Client: The target is a RelE/StbE family addiction module toxin from Nitrososphaerota: MAYNIFLTDFAKKQLAKLDKQIAKRITKKLHEISSDPFLYVSKLVGQELYKLRVGDYRVLMTIQQDKLIIIVVEIRHRRNVY

The starting nanobody is: QVQLQESGGGLVQAGGSLRLSCTTSGRTSSINAMSWFRQAPGEEREFVGAIILLSDFAYYADSVKGRFTISRDNAKNTFYLQMNSLKTEDTAVYYCAAASNNFLGRPKSGYDYWGQGTQVTVSS

In silico complex, binder last:
Amino acid sequence: MAYNIFLTDFAKKQLAKLDKQIAKRITKKLHEISSDPFLYVSKLVGQELYKLRVGDYRVLMTIQQDKLIIIVVEIRHRRNVY
Amino acid sequence: QVQLQESGGGLVQAGGSLRLSCTTSGRTSSINAMSWFRQAPGEEREFVGAIILLSDFAYYADSVKGRFTISRDNAKNTFYLQMNSLKTEDTAVYYCAAASNNFLGRPKSGYDYWGQGTQVTVSS
Repeated sequence: MAYNIFLTDFAKKQLAKLDKQIAKRITKKLHEISSDPFLYVSKLVGQELYKLRVGDYRVLMTIQQDKLIIIVVEIRHRRNVY
Repeated sequence: QVQLQESGGGLVQAGGSLRLSCTTSGRTSSINAMSWFRQAPGEEREFVGAIILLSDFAYYADSVKGRFTISRDNAKNTFYLQMNSLKTEDTAVYYCAAASNNFLGRPKSGYDYWGQGTQVTVSS
């Protein structure tokens, strides 16, 4: 059972600014997790958000398990956490 | 509005090759993904493959992986399905589809625009 994945407008703009190879790696990883995202993501403490690690990037998302929907809300570089 | 027009279908012998084209027009700047689906007589429309426009990542159904390739030519607003090593089981009407909301996914419900289809017939 595969999830459909949506991007917020903010996440879409972030992805568009990334180097093409990095954007492709992130997209490929999203495809790989879409059948069972909970095997790959970790939940952020105190939040209803999940994090997927792709190299130096973190892909933040909400997961609606009952609807099989993932919404990517933000893409962060590891160094921009501070 | 987005309009899609398939072409390139026809009759081909098993083991042969065929390239389908999908020309897009209208408000194409809002499209996130382009895909190919197919429908054999008496069956449901099934996913063949897709390409994500922002990242150029392509992915395929297991039944066609390694034999079919999706590519695009942005200058011509055209998407291609190169079909190699064709089998009689590949006989179907092939549809191109576009998603403006869904970024990535296989279900046909995630695609907003559809072409009219082009027949591919693979003879033994």

Where do they meet?

Consultant: The nanobody's CDR2 lies against a lysine-rich helical surface spanning target K12 to H31, while CDR3 pairs with the backbone of a target strand at I5. In the contacts we discuss, residues numbered up to 31 are the target's, and those from 32 onward are the binder's. All structures and binding effects here are computed and would need confirming by experiment.

Client: What does Y59K in CDR2 do?

Consultant: It is predicted to diminish binding. Lysine still lies against target H31, but may be a poorer partner for that ring than tyrosine, and binder F103 loses contact with F6. We keep the parent sequence, meaning the best design so far, on which each step builds.

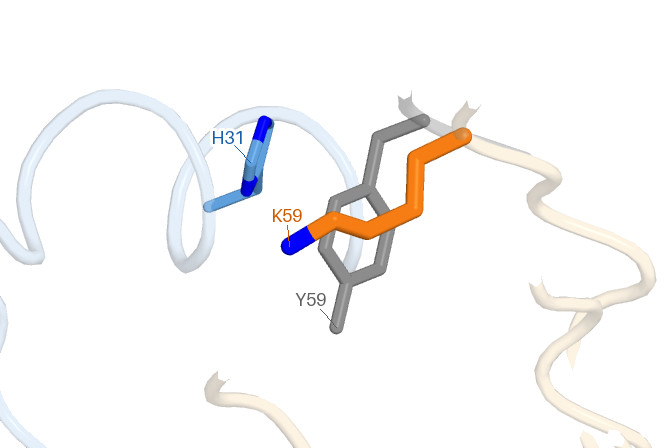
Y59K beside target H31, with the old side chain gray, the new one orange and target residues blue. In every panel, a dashed line is a polar contact in that particular model; the discussion ignores those that don't recur across predictions.

Client: And L54A with F57Y, both in CDR2?

Consultant: Together they are predicted to diminish binding sharply. Alanine keeps L15 but gives up leucine's contacts with K12 and A16 and its backbone hydrogen bond to K20. Y57 gains a hydrogen bond to H31 but leaves K24. Reduced helix coverage is a plausible cause, though neither change is isolated.

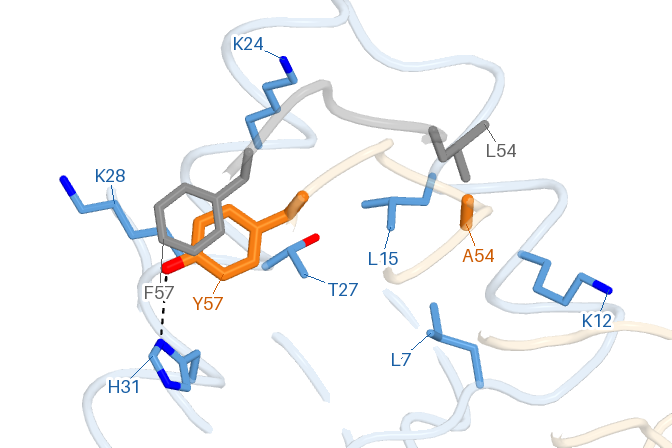
L54A and F57Y with target residues including K12, L15, K24 and H31.

Client: What about P107Y in CDR3?

Consultant: This change is predicted to boost binding, and it enters the parent sequence. Proline rests on target N4, whereas tyrosine lies against A2 and hydrogen-bonds to its backbone, perhaps securing the edge of the interface.

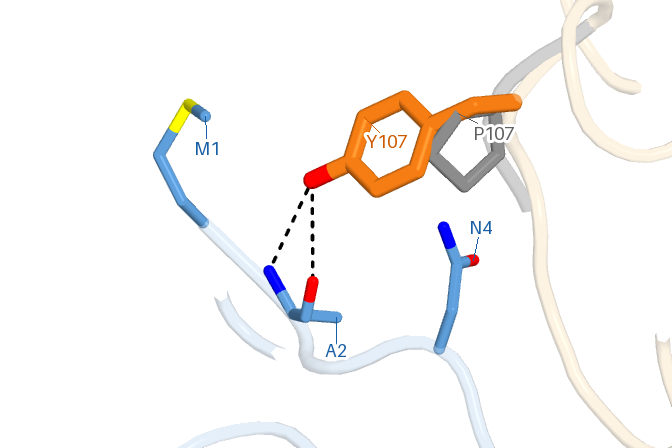
P107Y near target M1, A2 and N4.

Client: Suppose N32P in CDR1 is combined with Y107I?

Consultant: That pair is predicted to diminish binding greatly and is dropped. Proline loses the hydrogen bond from N32 to target K12, and isoleucine loses the one to A2, only grazing N4. Either loss could matter, as could proline's restriction of the loop.

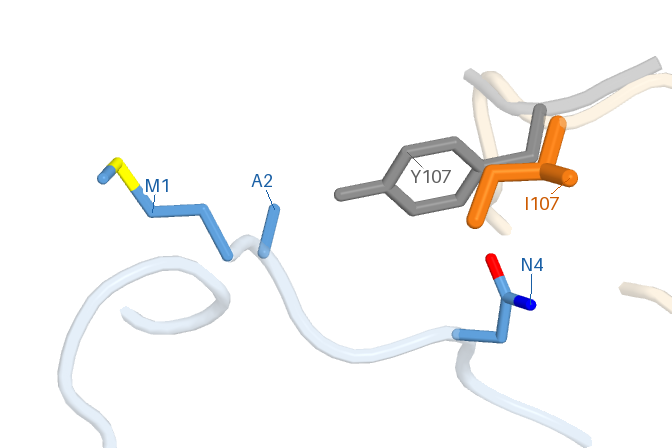
Y107I near target M1, A2 and N4.

Client: How do N102Y and L104M fare in CDR3?

Consultant: They are predicted to boost binding, so both carry forward. Y102 keeps asparagine's contacts with target N4 and F6 and adds a hydrogen bond to N4. Like leucine, M104 pairs with the I5 backbone and touches I5, T27, L30 and H31. Neighbouring F103 also gains packing against I5. The fit along the strand may be closer, but the credit belongs to the pair.

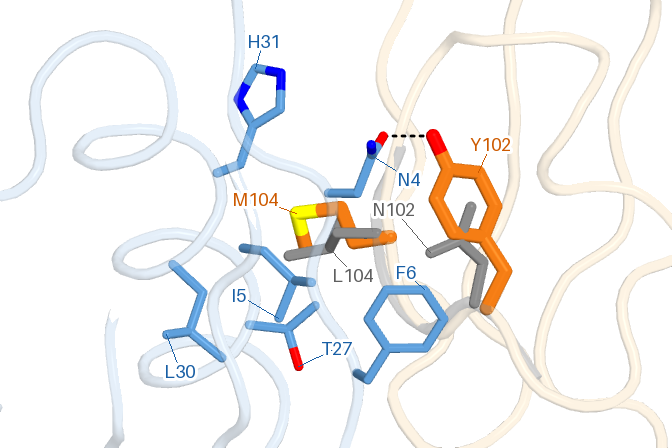
N102Y and L104M with target N4, I5, F6, T27, L30 and H31.

Client: What if Y107P now restores the proline?

Consultant: Predicted binding is essentially unchanged, and Y107 stays. The hydrogen bond to A2 disappears, as does that between Y102 and N4. Tyrosine's earlier advantage may depend on the surrounding loop, although the contacts don't show why.

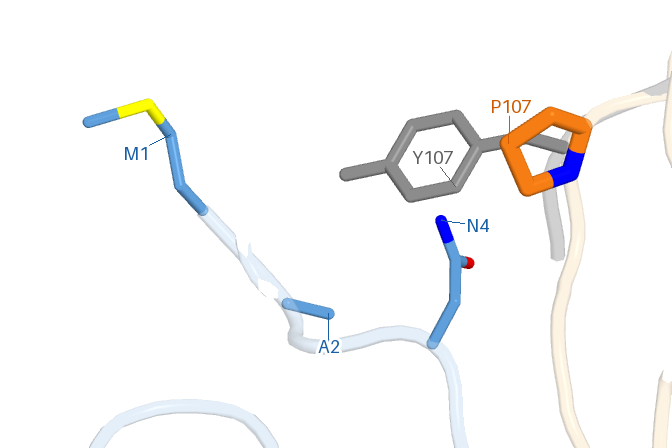
Y107P beside target M1, A2 and N4.

Client: And F103R in the same loop?

Consultant: It is predicted to diminish binding severely. Phenylalanine pairs with the I5 backbone and nestles among I5, F6, L7, L15 and T27, bridging strand and helix. Arginine retains only F6, and Y102 loses its hold on N4 and F6. This largely hydrophobic patch probably accommodates a charge poorly, so F103 stays.

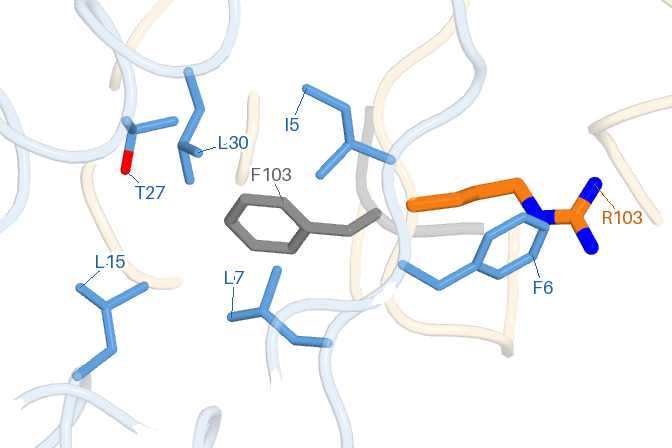
F103R among target I5, F6, L7, L15, T27 and L30.

Client: What does reversing a CDR3 charge with R106E do?

Consultant: It leaves predicted binding about level and isn't adopted. Arginine only brushes target H31 and glutamate has no lasting contact, so this side chain seems to contribute little.

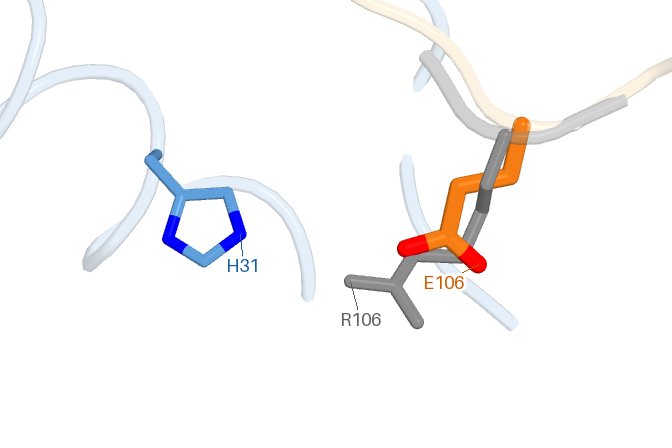
R106E near target H31.

Client: And G105S next door?

Consultant: This step is predicted to boost binding, and serine joins the parent sequence. Glycine hardly reaches target N4, while serine hydrogen-bonds to it, as Y102 ceases to. Binder R106 and Y107 settle against A2, though M104 leaves T27. A small hydroxyl group appears to suit this polar spot.

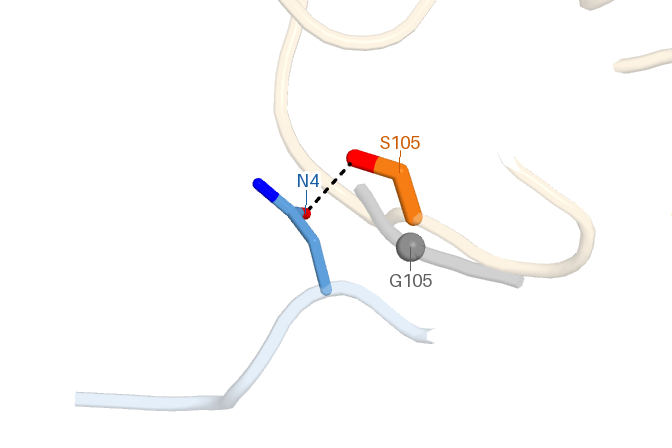
G105S beside target N4.

Client: Back in CDR2, what happens with Y59Q?

Consultant: It is predicted to diminish binding substantially, so tyrosine remains. Glutamine loses target H31 and the nanobody shifts, gaining some contacts but breaking the hydrogen bond from N32 to K12. Taken with Y59K, this suggests that an aromatic ring here helps position the binder.

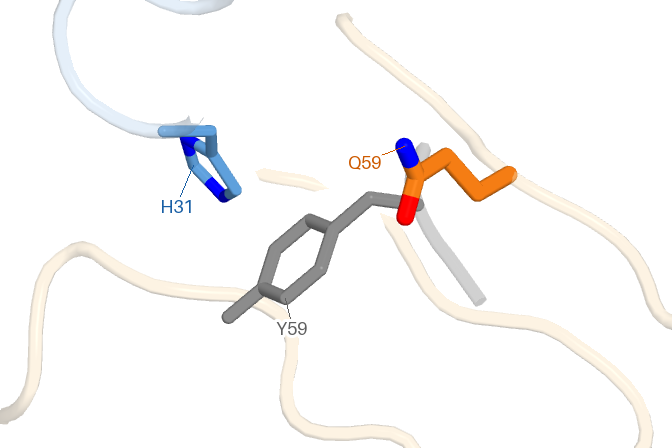
Y59Q beside target H31.

Client: How about I52Y, also in CDR2?

Consultant: That change is predicted to diminish binding and is set aside. Tyrosine keeps isoleucine's contact with T27 and adds H31, so the contacts don't explain the result. The larger ring may simply fit less comfortably.

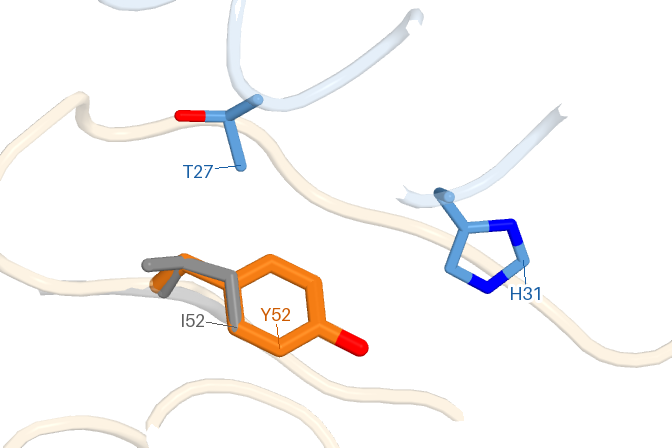
I52Y with target T27 and H31.

Client: What about S105N in CDR3?

Consultant: Asparagine is predicted to diminish binding, leaving serine in place. It still hydrogen-bonds to target N4 and also presses against it, while Y107 moves its packing from A2 to N4. The extra bulk may unsettle the loop.

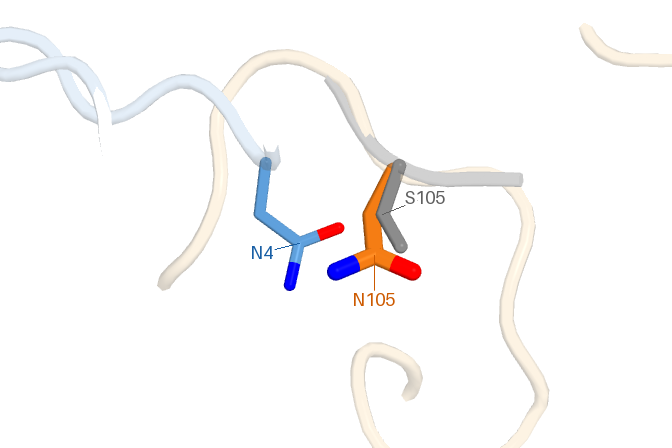
S105N beside target N4.

Client: And D56W in CDR2?

Consultant: Predicted binding holds steady, and the parent sequence stands. The salt bridge to target K20 goes, and tryptophan merely skims K24. However, binder framework residue R72 no longer sits near K20, so relief of that repulsion might offset the loss.

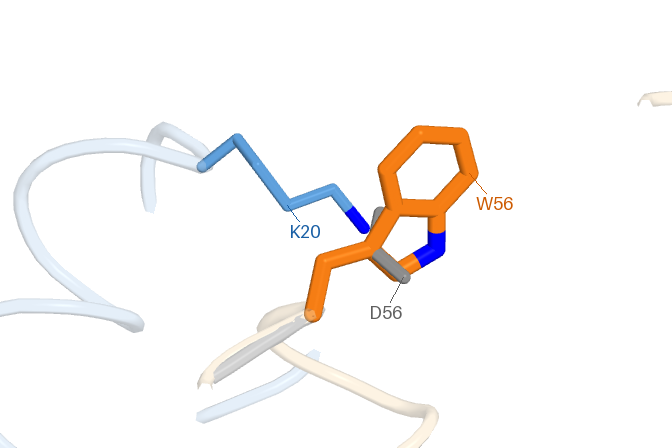
D56W near target K20.

Client: What do I52H and L54V do together in that loop?

Consultant: They are predicted to diminish binding steeply, and neither is kept. Histidine still meets T27, while valine holds L15 but loses A16. A shorter reach at 54 or greater polarity at 52 could contribute, though so small a contact difference hardly explains the size of the drop.

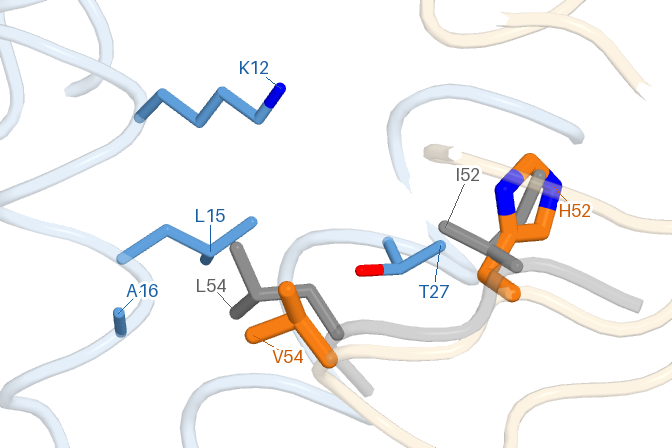
I52H and L54V with target K12, L15, A16 and T27.

Client: How does F57D in CDR2 compare?

Consultant: It is predicted to diminish binding, so F57 stays. Aspartate keeps K24, T27 and K28 and forms a salt bridge with K28, but loses H31, while F103 loses packing on I5 and T27. The charge pair apparently cannot replace a broad ring lying along the helix.

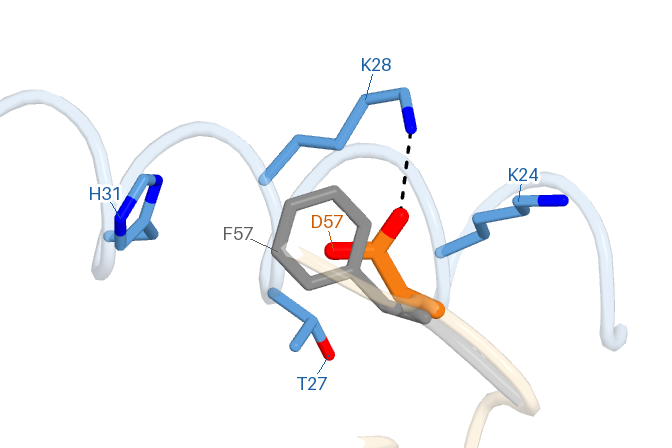
F57D against target K24, T27, K28 and H31.

Client: And Y107K in CDR3?

Consultant: There is no appreciable difference in predicted binding, and tyrosine is retained. Lysine preserves the hydrogen bond to the A2 backbone without the ring's packing, consistent with a fairly tolerant position.

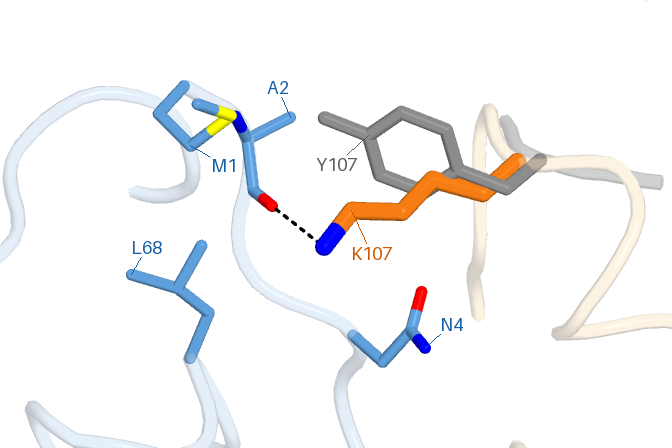
Y107K with target M1, A2, N4 and L68.

Client: What about L54W with S55Y in CDR2?

Consultant: The combination is predicted to diminish binding and isn't taken up. W54 trades leucine's contacts with L15 and A16 for a backbone hydrogen bond to K20. Y55 reaches L15 but loses serine's hydrogen bond to T27, and the salt bridge from D56 to K20 breaks. Two large rings may crowd this stretch.

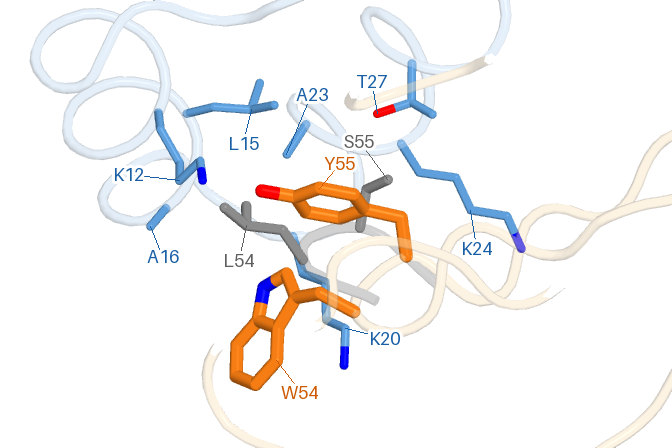
L54W and S55Y with target residues including L15, A16, K20, A23 and T27.

Client: Which design comes out best overall?

Consultant: The one carrying N102Y, L104M, G105S and P107Y. Together these are predicted to boost binding greatly over the start, and the interface is modelled with confidence: QVQLQESGGGLVQAGGSLRLSCTTSGRTSSINAMSWFRQAPGEEREFVGAIILLSDFAYYADSVKGRFTISRDNAKNTFYLQMNSLKTEDTAVYYCAAASNYFMSRYKSGYDYWGQGTQVTVSS

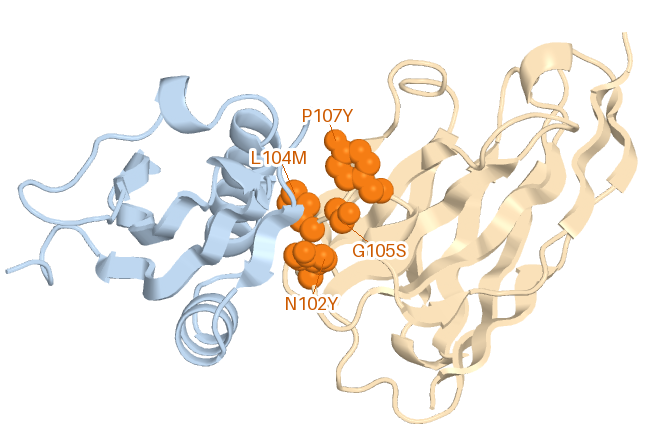
The final complex, with the target pale blue, the binder pale orange and side chains that differ from the start as orange spheres.

Client: So what does this target want from a binder?

Consultant: The predictions favor a CDR3 that pairs with the target's I5 backbone through positions 103 and 104, with phenylalanine at 103 filling the hydrophobic patch between strand and helix. They favor Y102 and M104 as a pair, and a small hydrogen-bonding serine at 105 facing N4.

Along the helical surface, they favor aromatic F57 and Y59 around target H31, and isoleucine at 52 against T27. Keeping L54, S55 and N32 also looks preferable, though that evidence comes only from paired changes. Binder positions 56, 106 and 107 appear more flexible in what they accept.

The predictions argue against arginine at 103, charged or polar replacements for the rings at 57 and 59, and extra bulk at 52 or 105, even when it brings an additional contact.